# Fitting an antibody to a charged loop

Charged side chains are comfortable in water, so a binder that covers them has to replace the hydrogen bonds it takes away. This site poses that problem: a loop rich in glutamate and arginine, flanked by helices that carry hydrophobic residues. It belongs to an HTH cro/C1-type domain-containing protein from Bacillaceae.

The target: MTSSFGSRLKELRKERRLSQEELGSIIGVAQSTLGSYERETREPSIEGILQLAHYFEVSVDYLLGNSDLRESATHIHPKGAYDLHQLFHDNEVILYGRTLTEDEKQRLLDISLGLFYR

The starting antibody Fv: VH: QVQLVQSGAEVRKPGASTKVSCKASGYTLTIGLIHWVRQAPGQGLEWMGIISLQSGKTTYAQKLQGRVTMTRDTSTSTVYMELSSLRSEDTAVYYCARTIPHSDEGDGAFHYWGQGTLVTVSS VL: QSVLTQPSSVSGTPGQRVTISCSGSSSNIGTYGVNWYQQLPGTAPKLLIYGNNKRPSGVPDRFSGSKSGTSASLAISGLQSEDEADYYCAAEDGSGSPAVFGGGTKLTVL

Here is the predicted structure of the unmutated complex.
């Protein structure tokens, strides 16, 4: 039994007792766009998905319906459809509560690319 | 680069069924919305339905409800459209088409189209 | 079925500017915007304009789109013989259909 992105988004929105218009205002999209996300007639951008996961404090996998666990087993940072190289380049990276140095980021990126981007 | 490759042309008799496949290649990082659109000879485009590659959730055109079934196989990134109780007016080119996530938000447009599959229904 | 209204045909001569109209409603174009597709003879449709007026990579800037209220227009300037094709507008419809199409417009280049 696989949950859908649209149903998961609607559930999370209703948990916070938000209308589509209210959630749209929070994340910077029209009410009609939020409706389209819930009906799955449009796909949000990668940035939009990260925004929603951040707002609802859930993992990207949970939001997309790929997991029933709101937090990942390795929680702290969501794993999603993002350019990992760009993410590491543009951001501080935290692993187990410690900010990684640029060298440590590069090593982690190299390992992660071998695991996921092949 | 996203590519949609469809199964080959078919000839069917009235009352039979047809099942057309659409293999999506290229990596998708979100849900993968795939539409089916058909075009009878000399006619316009008619939307048939949508399926999520991620969840298998479907919505069908009301006109086709009860005759159309869409399924997916995530392991091969393939979607299928099956149309039953075929009639001569079902003769058409059947297209799969895909929306994309976009940095400016999803736009709902069909950025990628399969090559089309001609299904001919004749006695 | 076709919810959006387009003229069945338009024509122009090379170098001219032509427009193709698309009339919808508040439940489709008015709320969700419009997309345009070009279909050359014997080929699959190709996305020409999305989000009312945006061109995907590879579409020349002589193709432009606009929207006013519940109506939309595709303009083709500097008309060329290879522009002879069928053109379809499309939109999401709030009544539950994620895509509705116009009936198509055949552009003839004289």
């Amino acid at each position: 039994m696989t949950s859908s992105f649209g149903s998961r988004l609607k559930e999370l929105r209703k948990e916070r007792r938000l209308s589509q218009e209210e959630l749209g205002s929070i994340i910077g999209v029209a009410q009609s766009t939020l409706g389209s996300y819930e009906r799955e007639t449009r796909e949000p951008s990668i940035e939009g998905i990260l925004q929603l996961a951040h707002y609802f404090e859930v993992s990207v996998d949970y939001l997309l319906g790929n997991s029933d666990l709101r937090e990942s087993a390795t929680h702290i940072h969501p794993k999603g459809a993002y350019d990992l190289h760009q993410l590491f380049h543009d951001n501080e990276v935290i692993l187990y509560g410690r900010t990684l140095t640029e060298d440590e980021k590069q090593r982690l990126l190299d390992i992660s690319l071998g695991l996921f981007y092949r | 680069q996203v590519q949609l490759v469809q199964s080959g042309a078919e000839v069917r008799k009235p009352g039979a069924s047809t099942k057309v496949s659409c293999k999506a290649s290229g990596y998708t990082l979100t849900i993968g919305l795939i539409h089916w659109v058909r075009q009878a000879p000399g006619q316009g485009l008619e939307w048939m339905g949508i399926i999520s590659l991620q969840s298998g959730k479907t919505t069908y055109a009301q006109k086709l409800q009860g005759r159309v079934t869409m399924t997916r196989d995530t392991s091969t990134s393939t979607v299928y459209m099956e149309l039953s109780s075929l009639r001569s007016e079902d003769t058409a080119v059947y297209y799969c088409a895909r929306t994309i996530p976009h940095s400016d938000e999803g736009d709902g447009a069909f950025h990628y189209w399969g090559q089309g599959t001609l299904v001919t229904v004749s006695s | 079925q076709s919810v959006l209204t387009q003229p069945s045909s338009v024509s122009g001569t090379p170098g001219q500017r032509v427009t193709i109209s698309c009339s919808g409603s508040s439940s489709n174009i008015g709320t969700y915007g419009v997309n345009w597709y070009q279909q050359l003879p014997g080929t699959a449709p190709k996305l020409l304009i999305y989000g009312n007026n945006k061109r995907p990579s590879g579409v020349p800037d002589r193709f432009s789109g606009s929207k006013s209220g519940t109506s939309a227009s595709l303009a083709i300037s500097g008309l060329q013989s290879e522009d002879e094709a069928d053109y379809y507008c499309a939109a999401e419809d709030g009544s539950g259909s994620p895509a509705v199409f116009g009936g198509g417009t055949k552009l003839t280049v004289l």

Numbering runs sequentially along each chain. Binder residues are marked VH or VL, and each round modifies the incumbent, the best design so far. All structures and outcomes here are computed predictions about the interface, and none is measured.

## 1. What do VH Leu29 to Asn and Pro101 to Tyr do?

The modelled interaction gets much weaker. VH Leu29, in CDR-H1, rests against the target's Ile46, while Asn finds no steady partner. In CDR-H3, VH Tyr101 packs against target Ser45, which proline only grazes. Removing proline may loosen the loop, but the two changes cannot be judged separately. Neither is kept.

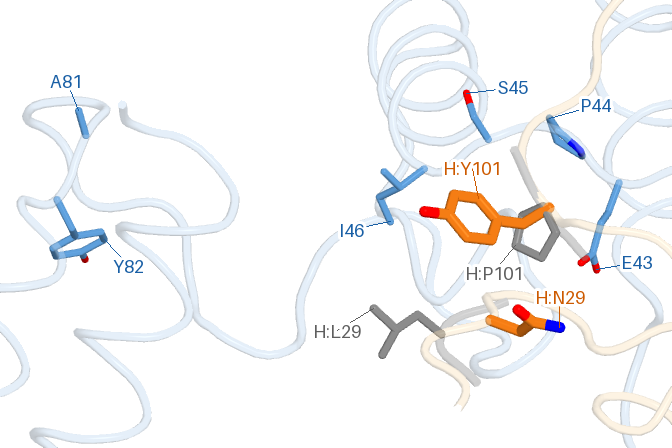
VH Pro101 to Tyr and Leu29 to Asn near target Glu43, Pro44, Ser45 and Ile46, with old side chains gray, new ones orange and the target blue. Throughout, dashed lines are the polar contacts of just the one model drawn; the text counts only contacts that most of the models share.

## 2. How do VH Ile31 to Ser and VL Glu92 to Asp fare?

This pair weakens the modelled interaction sharply and is dropped. VH Ile31 packs against the target's Phe5, Glu40 and Glu43, whereas Ser only brushes Glu43. VL Glu92, in CDR-L3, forms salt bridges with target Arg39 and Arg42 and hydrogen bonds with Ser36 and Thr41. Asp keeps the charge but loses these bonds, probably because it is a carbon shorter.

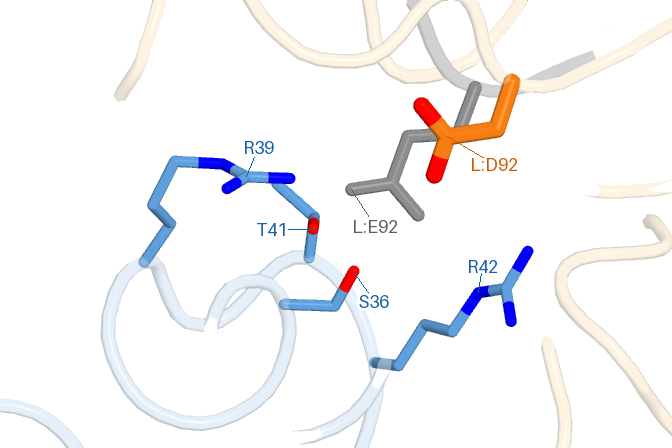
VL Glu92 to Asp beside target Ser36, Arg39, Thr41 and Arg42.

## 3. What follows from VH Gln54 to Arg and Ser103 to Met?

A much weaker modelled interaction, so the starting design stays. In CDR-H2, VH Gln54 hydrogen-bonds to the target's Asn66 and to the backbone of Ser3 and Leu64. Arg keeps the Asn66 bond and leans on Leu64 but loses the backbone bonds, which may suit a compact amide better. VH Met103 gives up serine's faint contact with target Ser45.

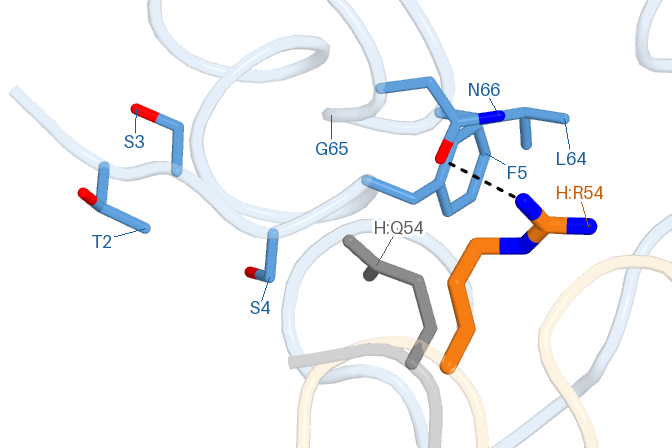
VH Gln54 to Arg near target Ser3, Leu64 and Asn66.

## 4. What about VH Leu29 to Val, Glu105 to Pro and Gly108 to Tyr?

The modelled interaction gets stronger, and all three changes enter the incumbent. VH Gly108 hardly reaches the target, but Tyr packs against Thr41 and Arg42 and hydrogen-bonds to the Thr41 backbone. VH Glu105 only skims target Thr33, while Pro sits against Ala30 and bonds through its backbone to Arg42.

VH Val29 loses the contact with target Ile46, so that contact looks dispensable. The gain plausibly comes from CDR-H3, though this round cannot divide the credit.

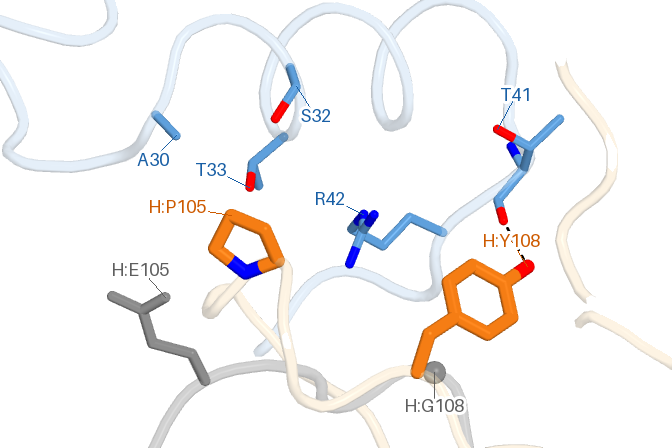
VH Glu105 to Pro and Gly108 to Tyr near target Ala30, Thr41 and Arg42, with the old binder laid onto the new pose.

## 5. Where do VH Leu33 to Met, Lys57 to Arg and Thr99 to Tyr lead?

They lead to a far weaker modelled interaction and are discarded. VH Leu33 lies along the target's loop from Glu40 to Glu43, and Met loses the Thr41 contact. VH Tyr99, like the threonine before it, scarcely meets target Glu43.

VH Arg57 goes beyond lysine's packing on target Glu40, adding a salt bridge there and a bond to the Glu38 backbone. Meanwhile VH Ile31 loses its hold on target Glu40, Glu43 and Pro44. A new salt bridge apparently cannot make up for a disturbed CDR-H1.

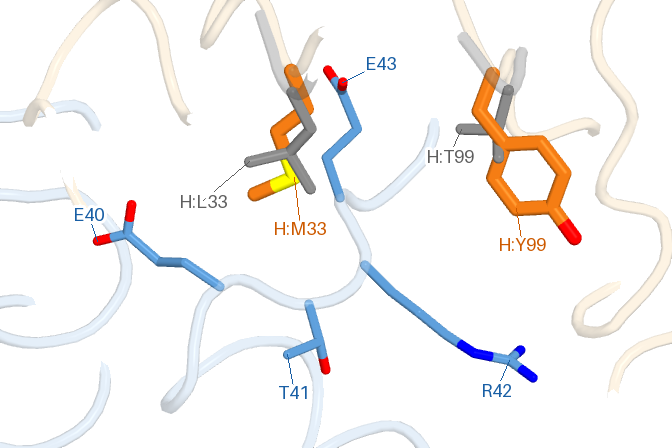
VH Leu33 to Met and Thr99 to Tyr beside target Glu40, Thr41, Arg42 and Glu43.

## 6. How do VH Gly32 to Arg, Ile50 to Ala and Asp104 to Glu play out?

The modelled interaction is much weaker, with no reliable placement of the antibody, and the incumbent stands. There, VH Gly32 bonds through its backbone to target Glu43, VH Ile50 packs on Thr41, and VH Asp104 just grazes Arg42. Arginine might crowd the loop and alanine might leave a gap, but the new contacts cannot be read.

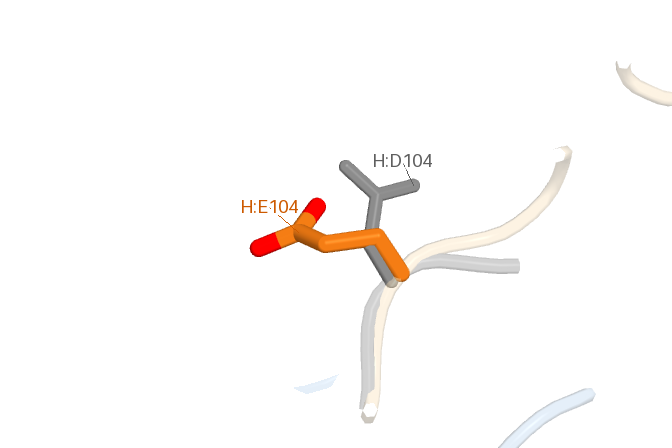
VH Asp104 to Glu, with the variant laid onto the earlier pose and no target residue close enough to draw.

## 7. What comes of VH Gly32 to Asn and Arg98 to Lys?

The modelled interaction holds about steady, and the changes are not adopted. VH Asn32 keeps glycine's backbone bond to target Glu43, and VH Lys98 keeps arginine's salt bridge to the same residue. Either positive side chain seems able to serve here.

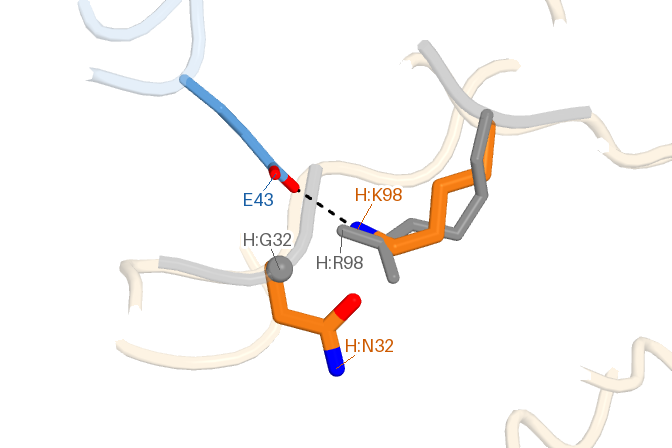
VH Gly32 to Asn and Arg98 to Lys beside target Glu43.

## 8. What happens with VH Ile31 to Tyr and Tyr108 to His?

The pair is rejected: the modelled interaction weakens greatly and the pose becomes uncertain. In the incumbent, VH Ile31 fits against target Phe5, Glu40 and Pro44, where a large ring may lack room. Histidine at VH 108 is shorter than tyrosine and may miss the target's Thr41 backbone. Both explanations remain inferences.

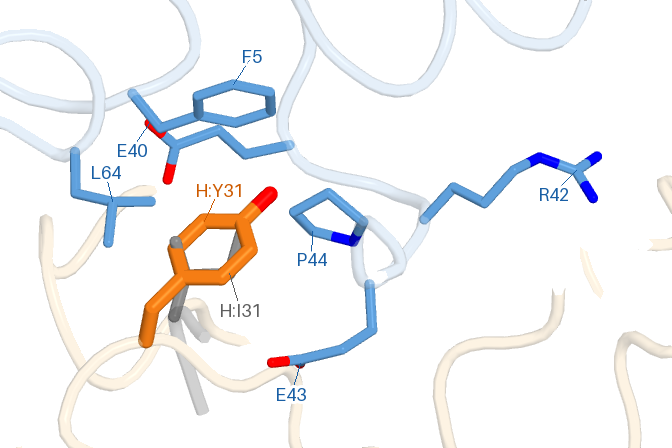
VH Ile31 to Tyr near target Phe5, Glu40 and Pro44, with the variant laid onto the earlier pose.

## 9. What is the effect of VH Ile31 to Asp, Arg98 to Met and Pro101 to Leu?

The modelled interaction falls off steeply, without a trustworthy pose, and nothing carries forward. VH Asp31 would put a negative charge near target Glu40 and Glu43, just as VH Met98 removes the positive partner of Glu43. That suggests repulsion. VH Leu101 also replaces a proline that packs against target Glu43 and Ser45.

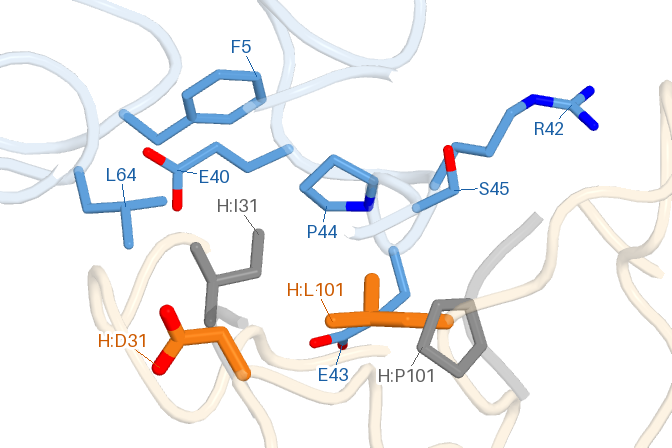
VH Ile31 to Asp and Pro101 to Leu near target Phe5, Glu40, Glu43 and Ser45, with the variant laid onto the earlier pose.

## 10. How does the design take VH Ile31 to Thr and Gly32 to Thr?

Together they strengthen the modelled interaction, giving a new incumbent. VH Thr31 keeps isoleucine's packing on target Phe5 and Pro44 but lets go of Glu40. Both changed positions lose their backbone bonds to Glu43.

The gains appear in CDR-H2: VH Ser52 packs on target Glu40, and VH Gln54 settles against Ser4, trading its Ser3 backbone bond for one to Phe5. Threonine branches at the beta carbon like isoleucine, and unlike Ser, Tyr or Asp, which may explain its fit at VH 31. Neither change is tested alone.

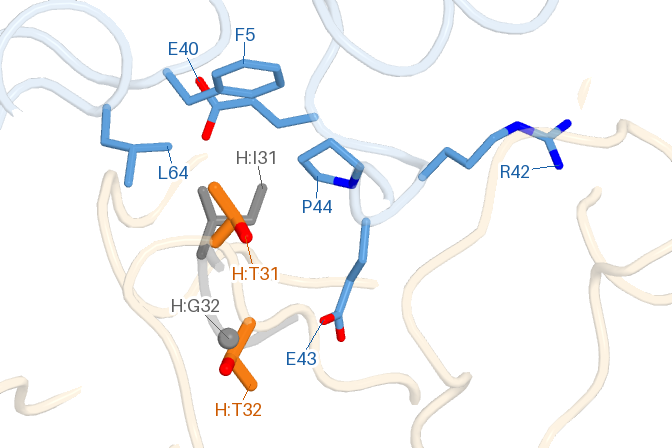
VH Ile31 to Thr and Gly32 to Thr near target Phe5, Glu40, Glu43 and Pro44.

## 11. What do VH Leu33 to Glu and Ser103 to Thr bring?

They bring a much weaker modelled interaction with no dependable pose, and are set aside. Glutamate would replace the leucine's nonpolar packing with a like charge beside target Glu40 and Glu43, a likely penalty. VH Ser103 now bonds through its backbone to target Thr33, and whether threonine preserves this is unknown.

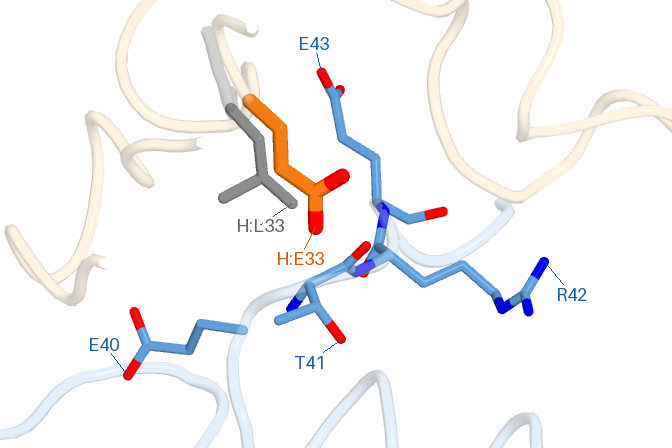
VH Leu33 to Glu beside target Glu40 through Glu43, with the variant laid onto the earlier pose.

## 12. How do VH Thr32 to Asn and Tyr108 to Leu compare?

The modelled interaction is far weaker than the incumbent's, so neither stays. VH Asn32 regains a backbone bond to target Glu43. However, VH Leu108 loses tyrosine's hydrogen bond and most of its packing on Thr41 and Arg42. VH Thr31 also leaves target Pro44, and VH Ser52 leaves Glu40. Since Asn32 was tolerated in round 7, losing the tyrosine is the likelier cause.

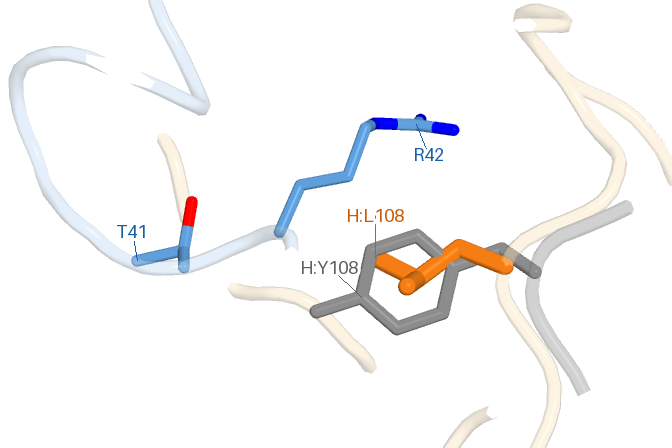
VH Tyr108 to Leu beside target Thr41 and Arg42.

## 13. What results from VH Pro101 to Met and His102 to Gly?

The modelled interaction weakens a great deal, and both are dropped. VH His102 packs on and hydrogen-bonds to target Arg42, with backbone bonds to Tyr37 and Glu43. Glycine loses all of this, merely brushing Ser45 and Ile46, and VH Met101 loses even proline's light contacts. Neighbouring VH Ser103 and Tyr108 shed contacts too, suggesting that CDR-H3 shifts.

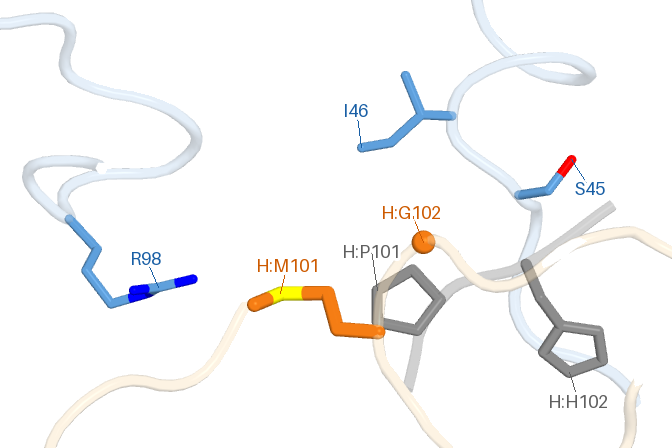
VH His102 to Gly and Pro101 to Met near target Ser45, Ile46 and Arg98, with the old binder laid onto the new pose.

## 14. What do VH Pro105 to Glu and Tyr108 to Gly do?

Restoring these starting residues makes the modelled interaction much weaker, and the incumbent stays. VH Glu105 hardly meets target Ala30, while VH Gly108 loses Thr41 and only grazes Arg42. Backbone bonds from VH Leu33 to target Glu43 and from VH His102 to Tyr37 also disappear. With VH Val29 still present, this supports crediting the CDR-H3 pair in round 4.

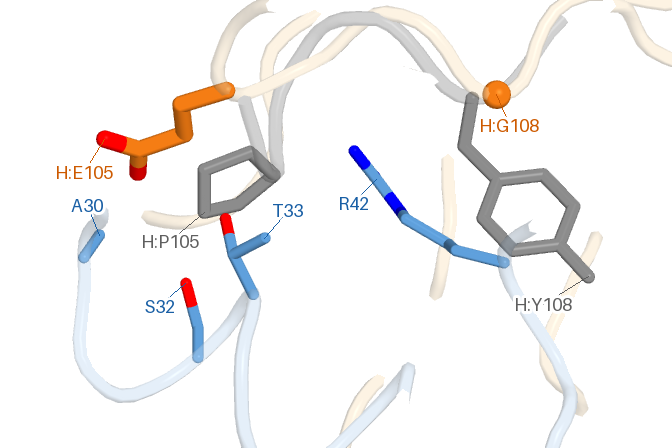
VH Pro105 to Glu and Tyr108 to Gly near target Ala30, Thr33 and Arg42, with the old binder laid onto the new pose.

## What this target wants

The best design comes from round 10. It carries VH Val29, Thr31, Thr32, Pro105 and Tyr108, with VL unchanged. Its interface is confidently predicted, and its modelled interaction is much stronger than at the start.

Its sequence: VH: QVQLVQSGAEVRKPGASTKVSCKASGYTVTTTLIHWVRQAPGQGLEWMGIISLQSGKTTYAQKLQGRVTMTRDTSTSTVYMELSSLRSEDTAVYYCARTIPHSDPGDYAFHYWGQGTLVTVSS VL: QSVLTQPSSVSGTPGQRVTISCSGSSSNIGTYGVNWYQQLPGTAPKLLIYGNNKRPSGVPDRFSGSKSGTSASLAISGLQSEDEADYYCAAEDGSGSPAVFGGGTKLTVL

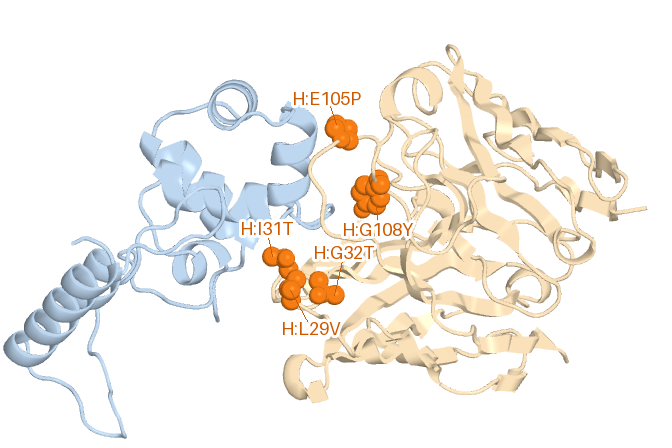
The final complex, with the target pale blue, the binder pale orange and side chains that differ from the start as orange spheres.

The predictions favor a binder that covers the target's Glu40 to Glu43 loop with both packing and hydrogen bonds. That means leucine at VH 33, histidine at VH 102 and tyrosine at VH 108, with Pro105 against target Ala30. Target Glu43 is matched by a positive side chain at VH 98, and Arg42 by the full reach of VL Glu92.

Around that loop, they favor a small beta-branched residue at VH 31 against target Phe5 and Pro44, and the nonpolar VH Ile50 against Thr41. The serines at VH 52 and 55 hydrogen-bond to target Glu40, and VH Gln54 to the backbone of Phe5 and Leu64.

Since changes always came in groups, the warnings are inferences. The predictions argue against acids at VH 31 or 33, bulky residues at VH 31 or 32, replacing VH Pro101, and trimming the side chains that reach target Thr41 and Arg42.